# A nanobody against a DPANN protein adenylyltransferase

The nanobody covered a mixed surface on its target, a protein adenylyltransferase from the DPANN group. A helix there presented a cluster of phenylalanines with acidic residues at either end, and beside it ran a short strand bearing aliphatic side chains and an aspartate.

Target sequence, possibly one domain of the protein: MEINKKRIIEELKGKKDELKERGVKRIGLFGSYVKENQNKNSDIDFLVEFENVSADNFFGVFFLLERLFNKKIDLIEIKNLRNELKNVLKEAQYVQI

Starting nanobody: QVQLQESGGGLVQPGGSLRLSCAASGFTFSDFNMYWVRQAPEKGLEWVSTIEPDGNTKYYKDSVKGRFTVSRDNAKNTLYLQMNSLKPEDAAQYYCATIDYSYGGTVYRGQGTQVTVSS

The predicted pose of the binder on its target:
Amino acid sequence: MEINKKRIIEELKGKKDELKERGVKRIGLFGSYVKENQNKNSDIDFLVEFENVSADNFFGVFFLLERLFNKKIDLIEIKNLRNELKNVLKEAQYVQI
Amino acid sequence: QVQLQESGGGLVQPGGSLRLSCAASGFTFSDFNMYWVRQAPEKGLEWVSTIEPDGNTKYYKDSVKGRFTVSRDNAKNTLYLQMNSLKPEDAAQYYCATIDYSYGGTVYRGQGTQVTVSS
Repeated sequence: MEINKKRIIEELKGKKDELKERGVKRIGLFGSYVKENQNKNSDIDFLVEFENVSADNFFGVFFLLERLFNKKIDLIEIKNLRNELKNVLKEAQYVQI
Repeated sequence: QVQLQESGGGLVQPGGSLRLSCAASGFTFSDFNMYWVRQAPEKGLEWVSTIEPDGNTKYYKDSVKGRFTVSRDNAKNTLYLQMNSLKPEDAAQYYCATIDYSYGGTVYRGQGTQVTVSS
């Protein structure tokens, strides 16, 4: 299965209701998939911003993404993003929920 | 490098008890929040419990409060879940998990252990 930036963004848009139910305000793709230089072993890197963060919502979104793409997922809550990695906020392509 | 291995699942009747364990290695266990999550066909994936590094600050999903107790032994790098008064709705694959915030939120989890509740 060939997963690329366009496909990931489309799948996220198709899950807006489920993501909204999990408290997501927006979700962003970054890393190799947003740069379109991924390979078959690349992790899919996501940023997430919640209205109401909780362990249930975080793990709910993580497992949704893992199931949806059947690949290793990195999921970063924006409030926990390290300062060394803040440039990721600029590179990400976001979907508003 | 990070390894989490759950054990202690099994078949119990409603009202019964099980004690789950999770052996951890490859990270400084005593620095991390630890989580129990479960996956059941009828409810999908859901969070069950959190325990903070000090072992004293604990959180539970409402449906398990009073029946489940999370604990940890930082000297043995082991997480526990004592499950009492089990109900059919508790049947699920149970996973031990942690989040490594060094890279913003990497989730590690084990392979899970199955809990089956049947009359």

All structures and outcomes here came from computation, and none from experiment. Residues are numbered sequentially along each chain, not by an antibody scheme.

At the start, the binder's Tyr35, Val37, Leu45 and Trp47 lay along the target helix, together covering Ala55, Asp56, Phe59 and Phe63. From CDR3, Ala97, Ile99 and Val107 met the patch formed by target Phe58, Phe59 and Phe62, while framework Arg109 made a salt bridge with target Glu66. A script chose the changes, and each step was applied to the working design, meaning the best one so far.

## 1. Y103R

Binder Tyr103, in CDR3, only grazed target Ile76 and Arg82. With arginine in its place, the nanobody was a comparable predicted binder, and the change was not kept. Arg103 brushed target Asp74, and binder Val107 lost contact with target Phe58. Neither side chain at 103 engaged the target closely, which may be why the exchange mattered little.

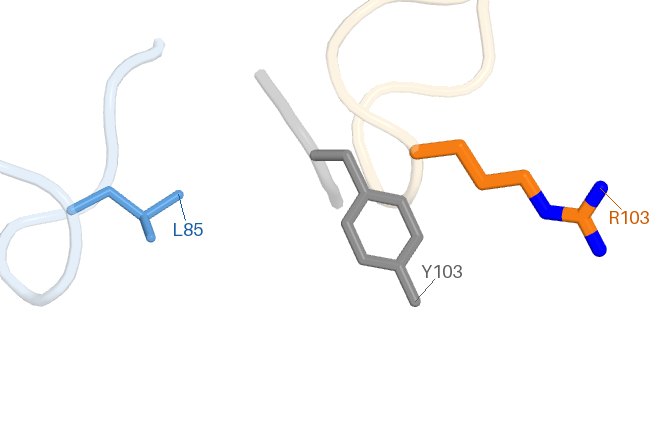
Y103R, with the old side chain in gray, the new one in orange and target Leu85 in blue. Here and below, any dashes link polar atoms that lie close in one sampled model; the text follows the consensus of the predictions, so the two can differ.

## 2. T50I

Thr50 in the binder's CDR2, which lightly touched target Ala55, became isoleucine. The result was a far poorer predicted binder and was discarded. It could not be placed on the target with confidence, so there were no new contacts to read. The added bulk or the missing hydroxyl may have disturbed the binder face that met the helix.

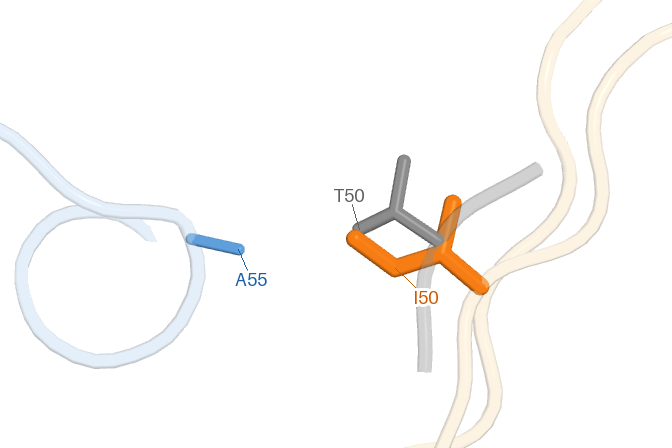
T50I beside target Ala55.

## 3. Y35E, G104S and G105A

Binder Tyr35, in CDR1, rested on target Ala55 and Phe59. In CDR3, Gly104 skimmed target Leu75, Ile76, Glu77 and Asn80, and Gly105 skimmed Phe58, Leu75 and Ile76. Replacing all three gave a poorer predicted binder, which was set aside. No reliable pose emerged. A carboxylate would be an awkward substitute for a ring against phenylalanine, and losing the glycines could have restricted the loop, but these effects could not be separated.

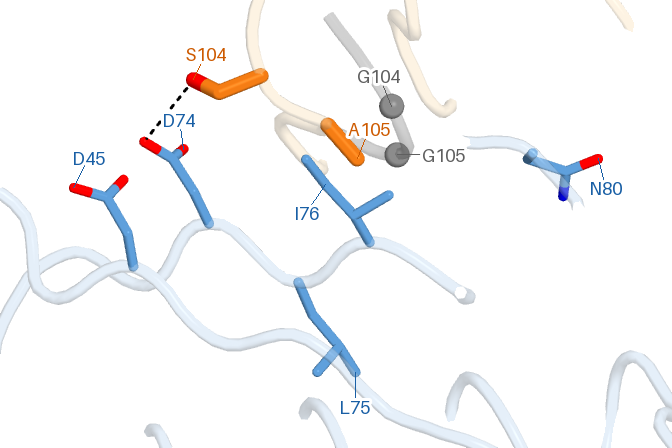
G105A and G104S with target Asp45, Asp74, Leu75, Ile76 and Asn80.

## 4. Y35N, G105P and V107A

This step again altered binder Tyr35, on the helix, and Gly105, by the strand, along with Val107, which lay against target Phe58, Phe59 and Phe62. The variant was a much poorer predicted binder and was dropped. Its position on the target was uncertain. Asparagine and alanine offer less nonpolar surface to the phenylalanines, and proline removes a backbone NH, so any of the three could have contributed.

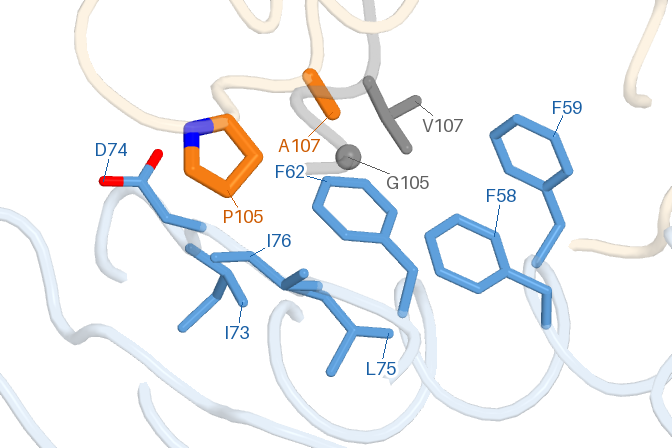
V107A and G105P with target Phe58, Phe59, Phe62 and Ile73 through Ile76.

## 5. I99L, Y103A and G104P

Within CDR3, Ile99 sat against target Phe58 and Phe59, whereas Tyr103 and Gly104 made only glancing contacts around target Ile76. Together the changes made a poorer predicted binder, and the starting sequence remained the working design. Leu99 held the same phenylalanines, Ala103 just reached target Leu85, and Pro104 leaned on target Asp74. These contacts did not explain the decline, though proline may have constrained the loop.

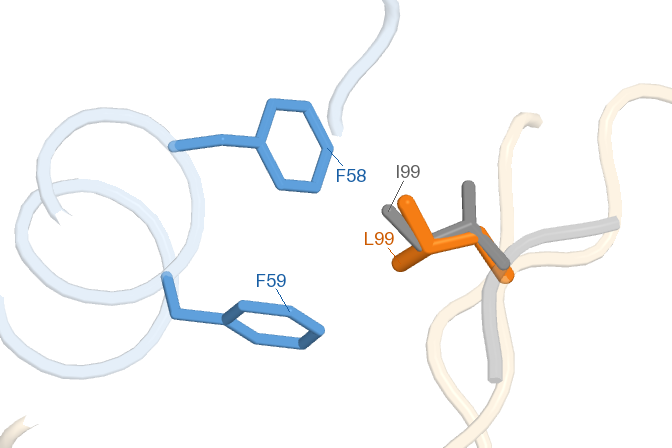
I99L with target Phe58 and Phe59.

## 6. G104F

Binder Gly104, with its faint contacts to target Leu75, Ile76, Glu77 and Asn80, was replaced by phenylalanine. This was a better predicted binder and became the working design.

The new ring settled against target Phe30, Asp74, Leu85 and Val88, and binder Tyr101 gained contact with target Ile76. On the helix, binder Ala97, Val107 and Arg109 lost their packing with Phe59, Phe58 and Phe63, respectively. Covering a largely hydrophobic patch probably outweighed those losses. Glycine, like the serine and proline tried earlier, was presumably too small to do so.

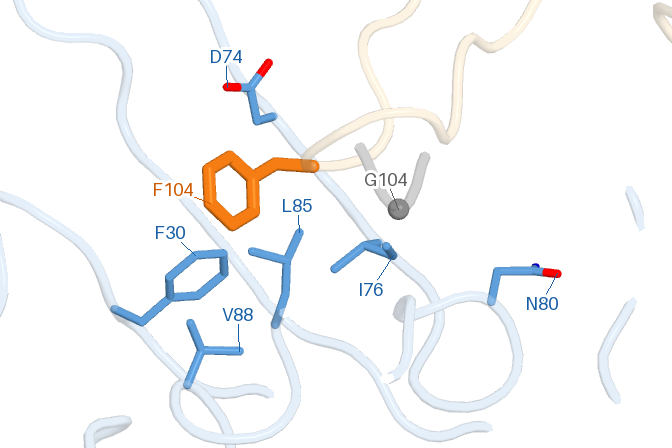
G104F among target Phe30, Asp74, Ile76, Asn80, Leu85 and Val88.

## 7. I99L and Y101H

In the working design's CDR3, Ile99 contacted target Phe58 and Phe59, and Tyr101 lay on target Ile76 and Asn80. Changing both produced a poorer predicted binder, which was not adopted. Leu99 kept its helix partners, but His101 found no lasting contact. Binder Phe104 picked up target Ile76, while binder Thr106 lost a hydrogen bond to target Asp74. The loss of that bond and of the tyrosine's packing seemed the likeliest cost.

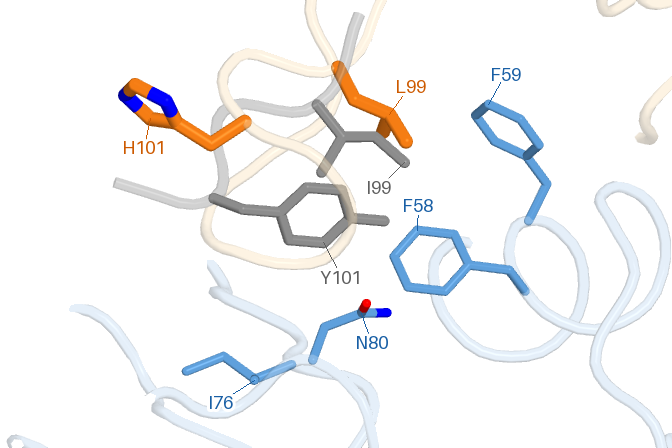
I99L and Y101H with target Phe58, Phe59, Ile76 and Asn80.

## 8. Y35V and A97D

Binder Tyr35 covered target Ala55 and Phe59, while Ala97, at the base of CDR3, no longer had a consistent partner. A far poorer predicted binder resulted, and neither change was kept. The complex could not be modelled reliably. Valine may have left Phe59 partly uncovered, and aspartate probably brought a charge near the aromatic cluster, where shedding its water would be costly.

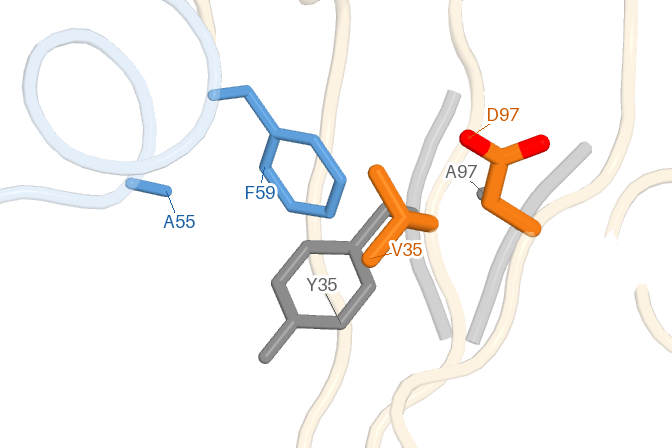
Y35V and A97D with target Ala55 and Phe59.

## 9. I99L, Y101H and V107M

The changes of step 7, at binder Ile99 on the helix and Tyr101 by target Ile76 and Asn80, were joined by one at Val107, which touched target Phe59 and Phe62. The combination was a better predicted binder, and all three changes were carried forward.

The pose shifted. Met107 spanned target Phe59, Phe62 and Phe63, and its backbone formed a hydrogen bond to target Lys72. Leu99 rested on Phe59, and His101 again had no stable partner. Binder Lys61 gained a salt bridge with target Asp56, while binder Val37 left Phe59. Binder Phe104 traded target Phe30 for Ile76, and binder Thr106 now packed against Asp74 instead of hydrogen bonding to it.

Only V107M distinguished this variant from that of step 7, so it accounted for the gain in this background. Methionine's long, flexible side chain probably fitted across the rings more fully than valine could.

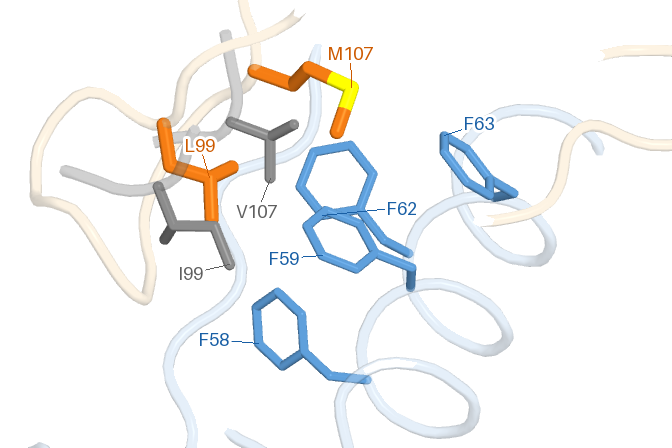
V107M and I99L with target Phe58, Phe59, Phe62 and Phe63.

## 10. D31E and D100E

Two binder aspartates, Asp31 in CDR1 and Asp100 in CDR3, were each lengthened by a methylene group. Neither had been in regular contact with the target. The variant proved a better predicted binder, and both changes entered the working design.

Glu31 stayed clear of the target, and Glu100 came near target Asp74, a normally repulsive pairing. Binder Tyr103 gained packing on target Asn80. A small adjustment of the loop may have helped, but the contacts did not clearly explain the gain or assign it to either change.

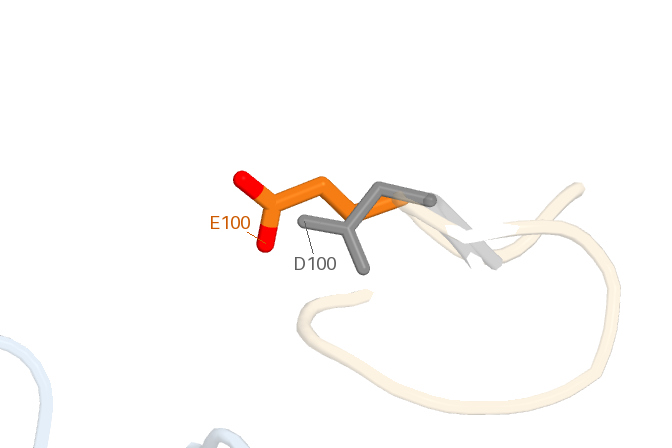
D100E, with no target residue near enough to be drawn.

## 11. T106Y and M107Q

Binder Thr106 was tucked against target Asp43, Ile73 and Asp74, and its CDR3 neighbor Met107 lay across Phe59, Phe62 and Phe63. With tyrosine and glutamine there, the nanobody was a far poorer predicted binder, and the working design stood. No dependable pose was found. Glutamine is about as long as methionine, but its polar amide would suit the rings less well, and tyrosine may have been too large for the threonine's site.

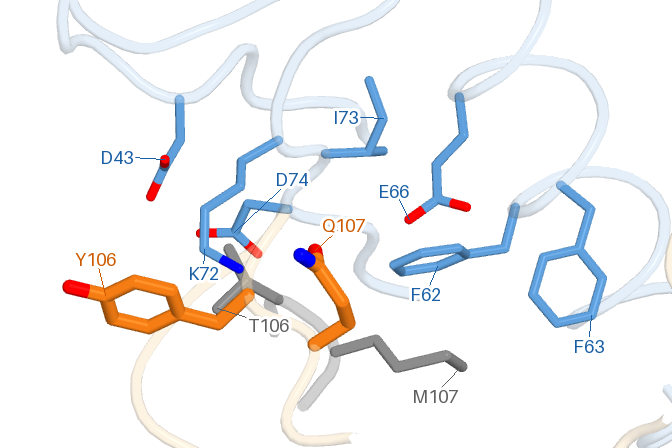
M107Q and T106Y laid onto the earlier design's pose, with target Asp43, Phe62, Phe63, Glu66 and Lys72 through Asp74.

## 12. Y35R and T106D

Charged residues replaced binder Tyr35, then on target Phe59, and Thr106, next to target Asp43, Ile73 and Asp74. This made a much poorer predicted binder, which was rejected. With no trustworthy pose, the reasons remained conjecture. Asp106 would have faced target aspartates, and Arg35 would have put a charge against the hydrophobic face of the helix.

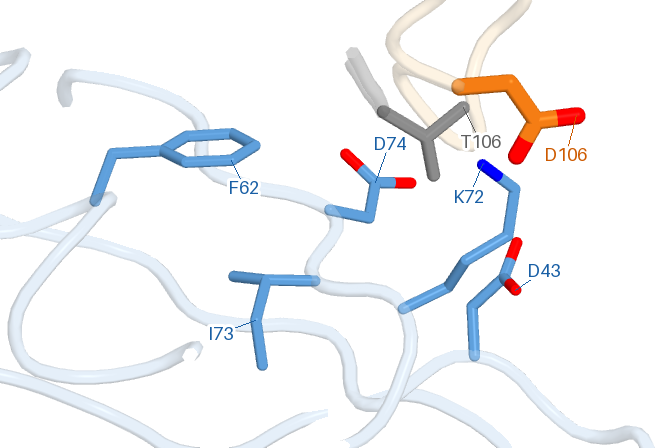
T106D laid onto the earlier design's pose, with target Asp43, Phe62, Lys72, Ile73 and Asp74.

## 13. T57D and K58S

Thr57 and Lys58, in the binder's CDR2, made no sustained contact with the target. The variant was about as good a predicted binder as the working design, which stayed in place. Asp57 and Ser58 were likewise unengaged, so the shift toward negative charge probably lay too far from the interface to matter.

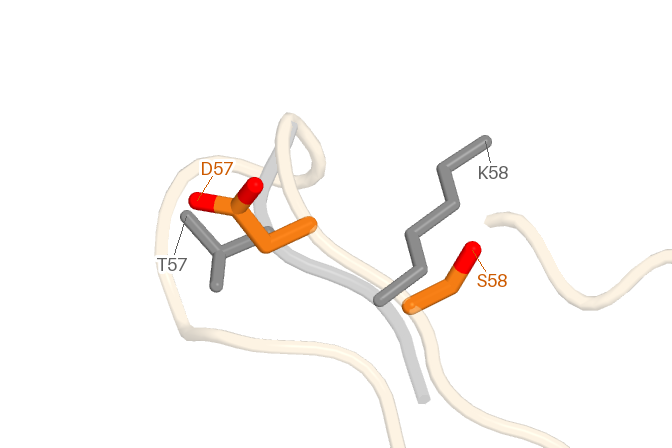
T57D and K58S, with no target residue close enough to show.

## 14. T106Y

Tyrosine was now introduced alone at binder Thr106, the residue nestled against target Asp43, Ile73 and Asp74. It gave a poorer predicted binder and was not retained. Tyr106 lay on target Lys72 instead. Binder Gly105 lost its backbone-to-backbone hydrogen bond with target Leu75 and bonded to Asp74, suggesting that the ring had disturbed the loop's pairing with the strand. The decline was smaller than in step 11, which implied that M107Q had added harm there.

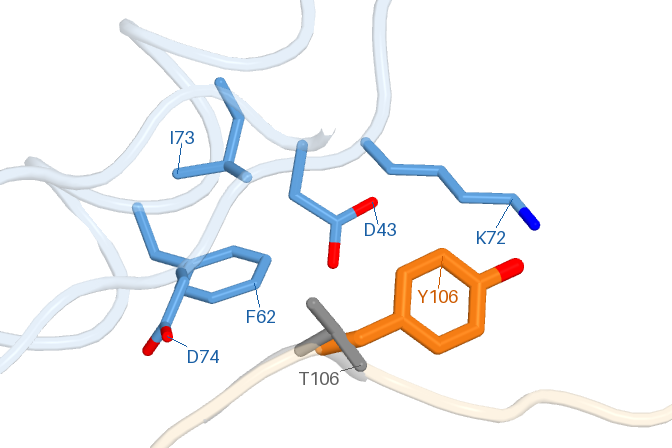
T106Y with target Asp43, Phe62, Lys72, Ile73 and Asp74.

## 15. N33D, F104G and M107I

Binder Asn33, in CDR1, had no regular partner. Phe104 by now rested on target Ile76, and Met107 on target Phe59, Phe62 and Phe63. The three changes left a similar predicted binder and were not carried forward.

Asp33 remained unengaged, and Ile107 reached the same phenylalanines as methionine. Gly104 only brushed target Leu75, but binder Tyr103 took over the contact with Ile76. That handover may explain why the ring that helped in step 6 could be spared here.

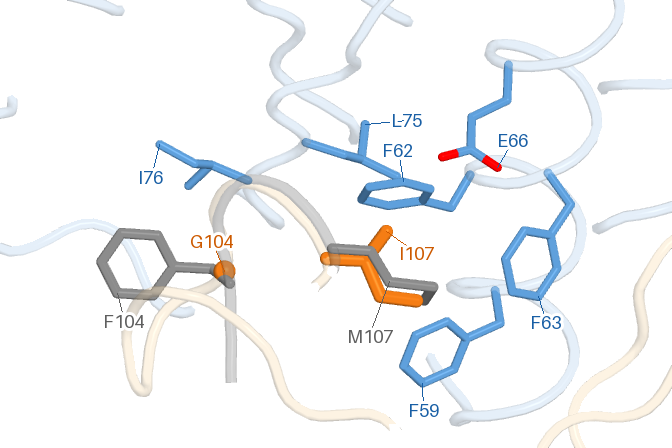
M107I and F104G with target Phe59, Phe62, Phe63, Glu66, Leu75 and Ile76.

## 16. L99W

Binder Leu99, then against target Phe58 and Phe59, was enlarged to tryptophan. The outcome was a poorer predicted binder, so leucine stayed. Trp99 kept those partners and added Phe62, and binder Val37 regained Phe59. Binder Thr106 gained a hydrogen bond to the backbone of target Ile73 but lost its packing on Asp74. The contacts gave no clear reason, although the bulky indole may have nudged CDR3 out of its fit along the strand.

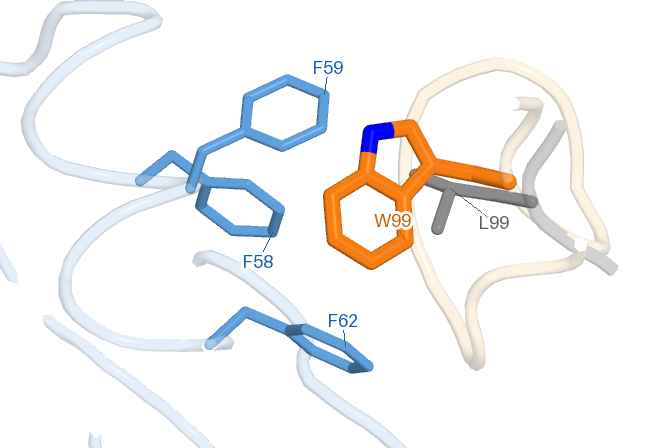
L99W with target Phe58, Phe59 and Phe62.

## 17. F29I and M34L

Neither Phe29 nor Met34, in the binder's CDR1, touched the target consistently. Their replacement yielded a poorer predicted binder and was not kept. Ile29 and Leu34 also stayed off the target, yet binder Tyr103 lost target Asn80 and binder Glu100 moved away from Asp74, undoing the contacts that appeared in step 10. Positions 29 and 34 usually face into a nanobody's core, so altered internal packing may have shifted CDR3.

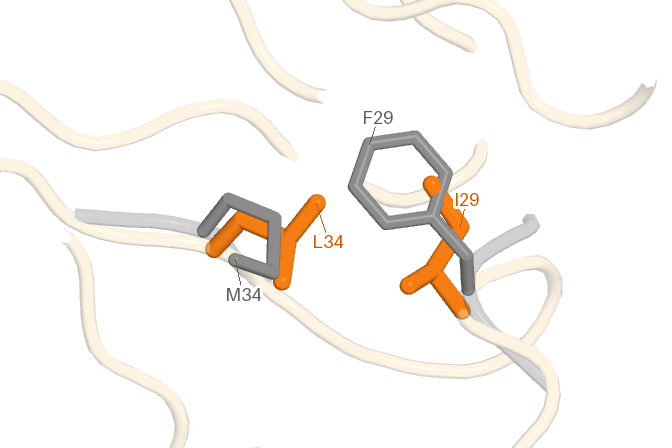
F29I and M34L, with no target residue within drawing range.

## The final design

The best design was the one reached in step 10, carrying D31E, I99L, D100E, Y101H, G104F and V107M. It was a far better predicted binder than the starting nanobody, although its interface was modelled with only moderate confidence.

Final nanobody: QVQLQESGGGLVQPGGSLRLSCAASGFTFSEFNMYWVRQAPEKGLEWVSTIEPDGNTKYYKDSVKGRFTVSRDNAKNTLYLQMNSLKPEDAAQYYCATLEHSYFGTMYRGQGTQVTVSS

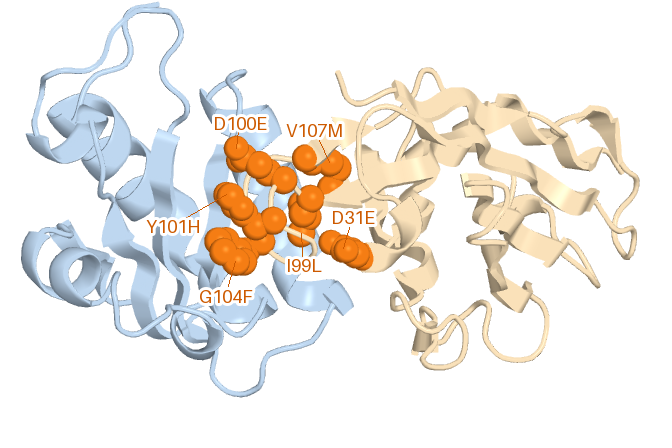
The whole final complex, with the target in pale blue, the binder in pale orange and the side chains that differ from the start as orange spheres.

## What this target wants from a binder

The predictions favored nonpolar cover for target Phe58, Phe59, Phe62 and Phe63, supplied by binder Tyr35, Val37, Leu45, Trp47, Leu99 and Met107. Position 107 suited a hydrophobic side chain larger than valine: methionine helped, and isoleucine appeared acceptable alongside other changes. Position 99 suited a medium aliphatic residue. Every variant lacking Tyr35 fared worse, though that residue was never changed alone.

Along the target strand, the models favored a close approach by small residues, with binder Gly105 bonded to the backbone of Leu75 and Thr106 fitted against Asp43, Ile73 and Asp74. An aromatic ring at binder position 104 or 103 covered target Ile76. At the ends of the helix, binder Lys61 and Arg109 paired with target Asp56 and Glu66.

The predictions disfavored tryptophan at 99, tyrosine at 106 and isoleucine at 50. Combined changes also argued, less directly, against polar or charged residues facing the phenylalanines, an acid at 106, proline at 104 or 105, and repacking of the CDR1 core.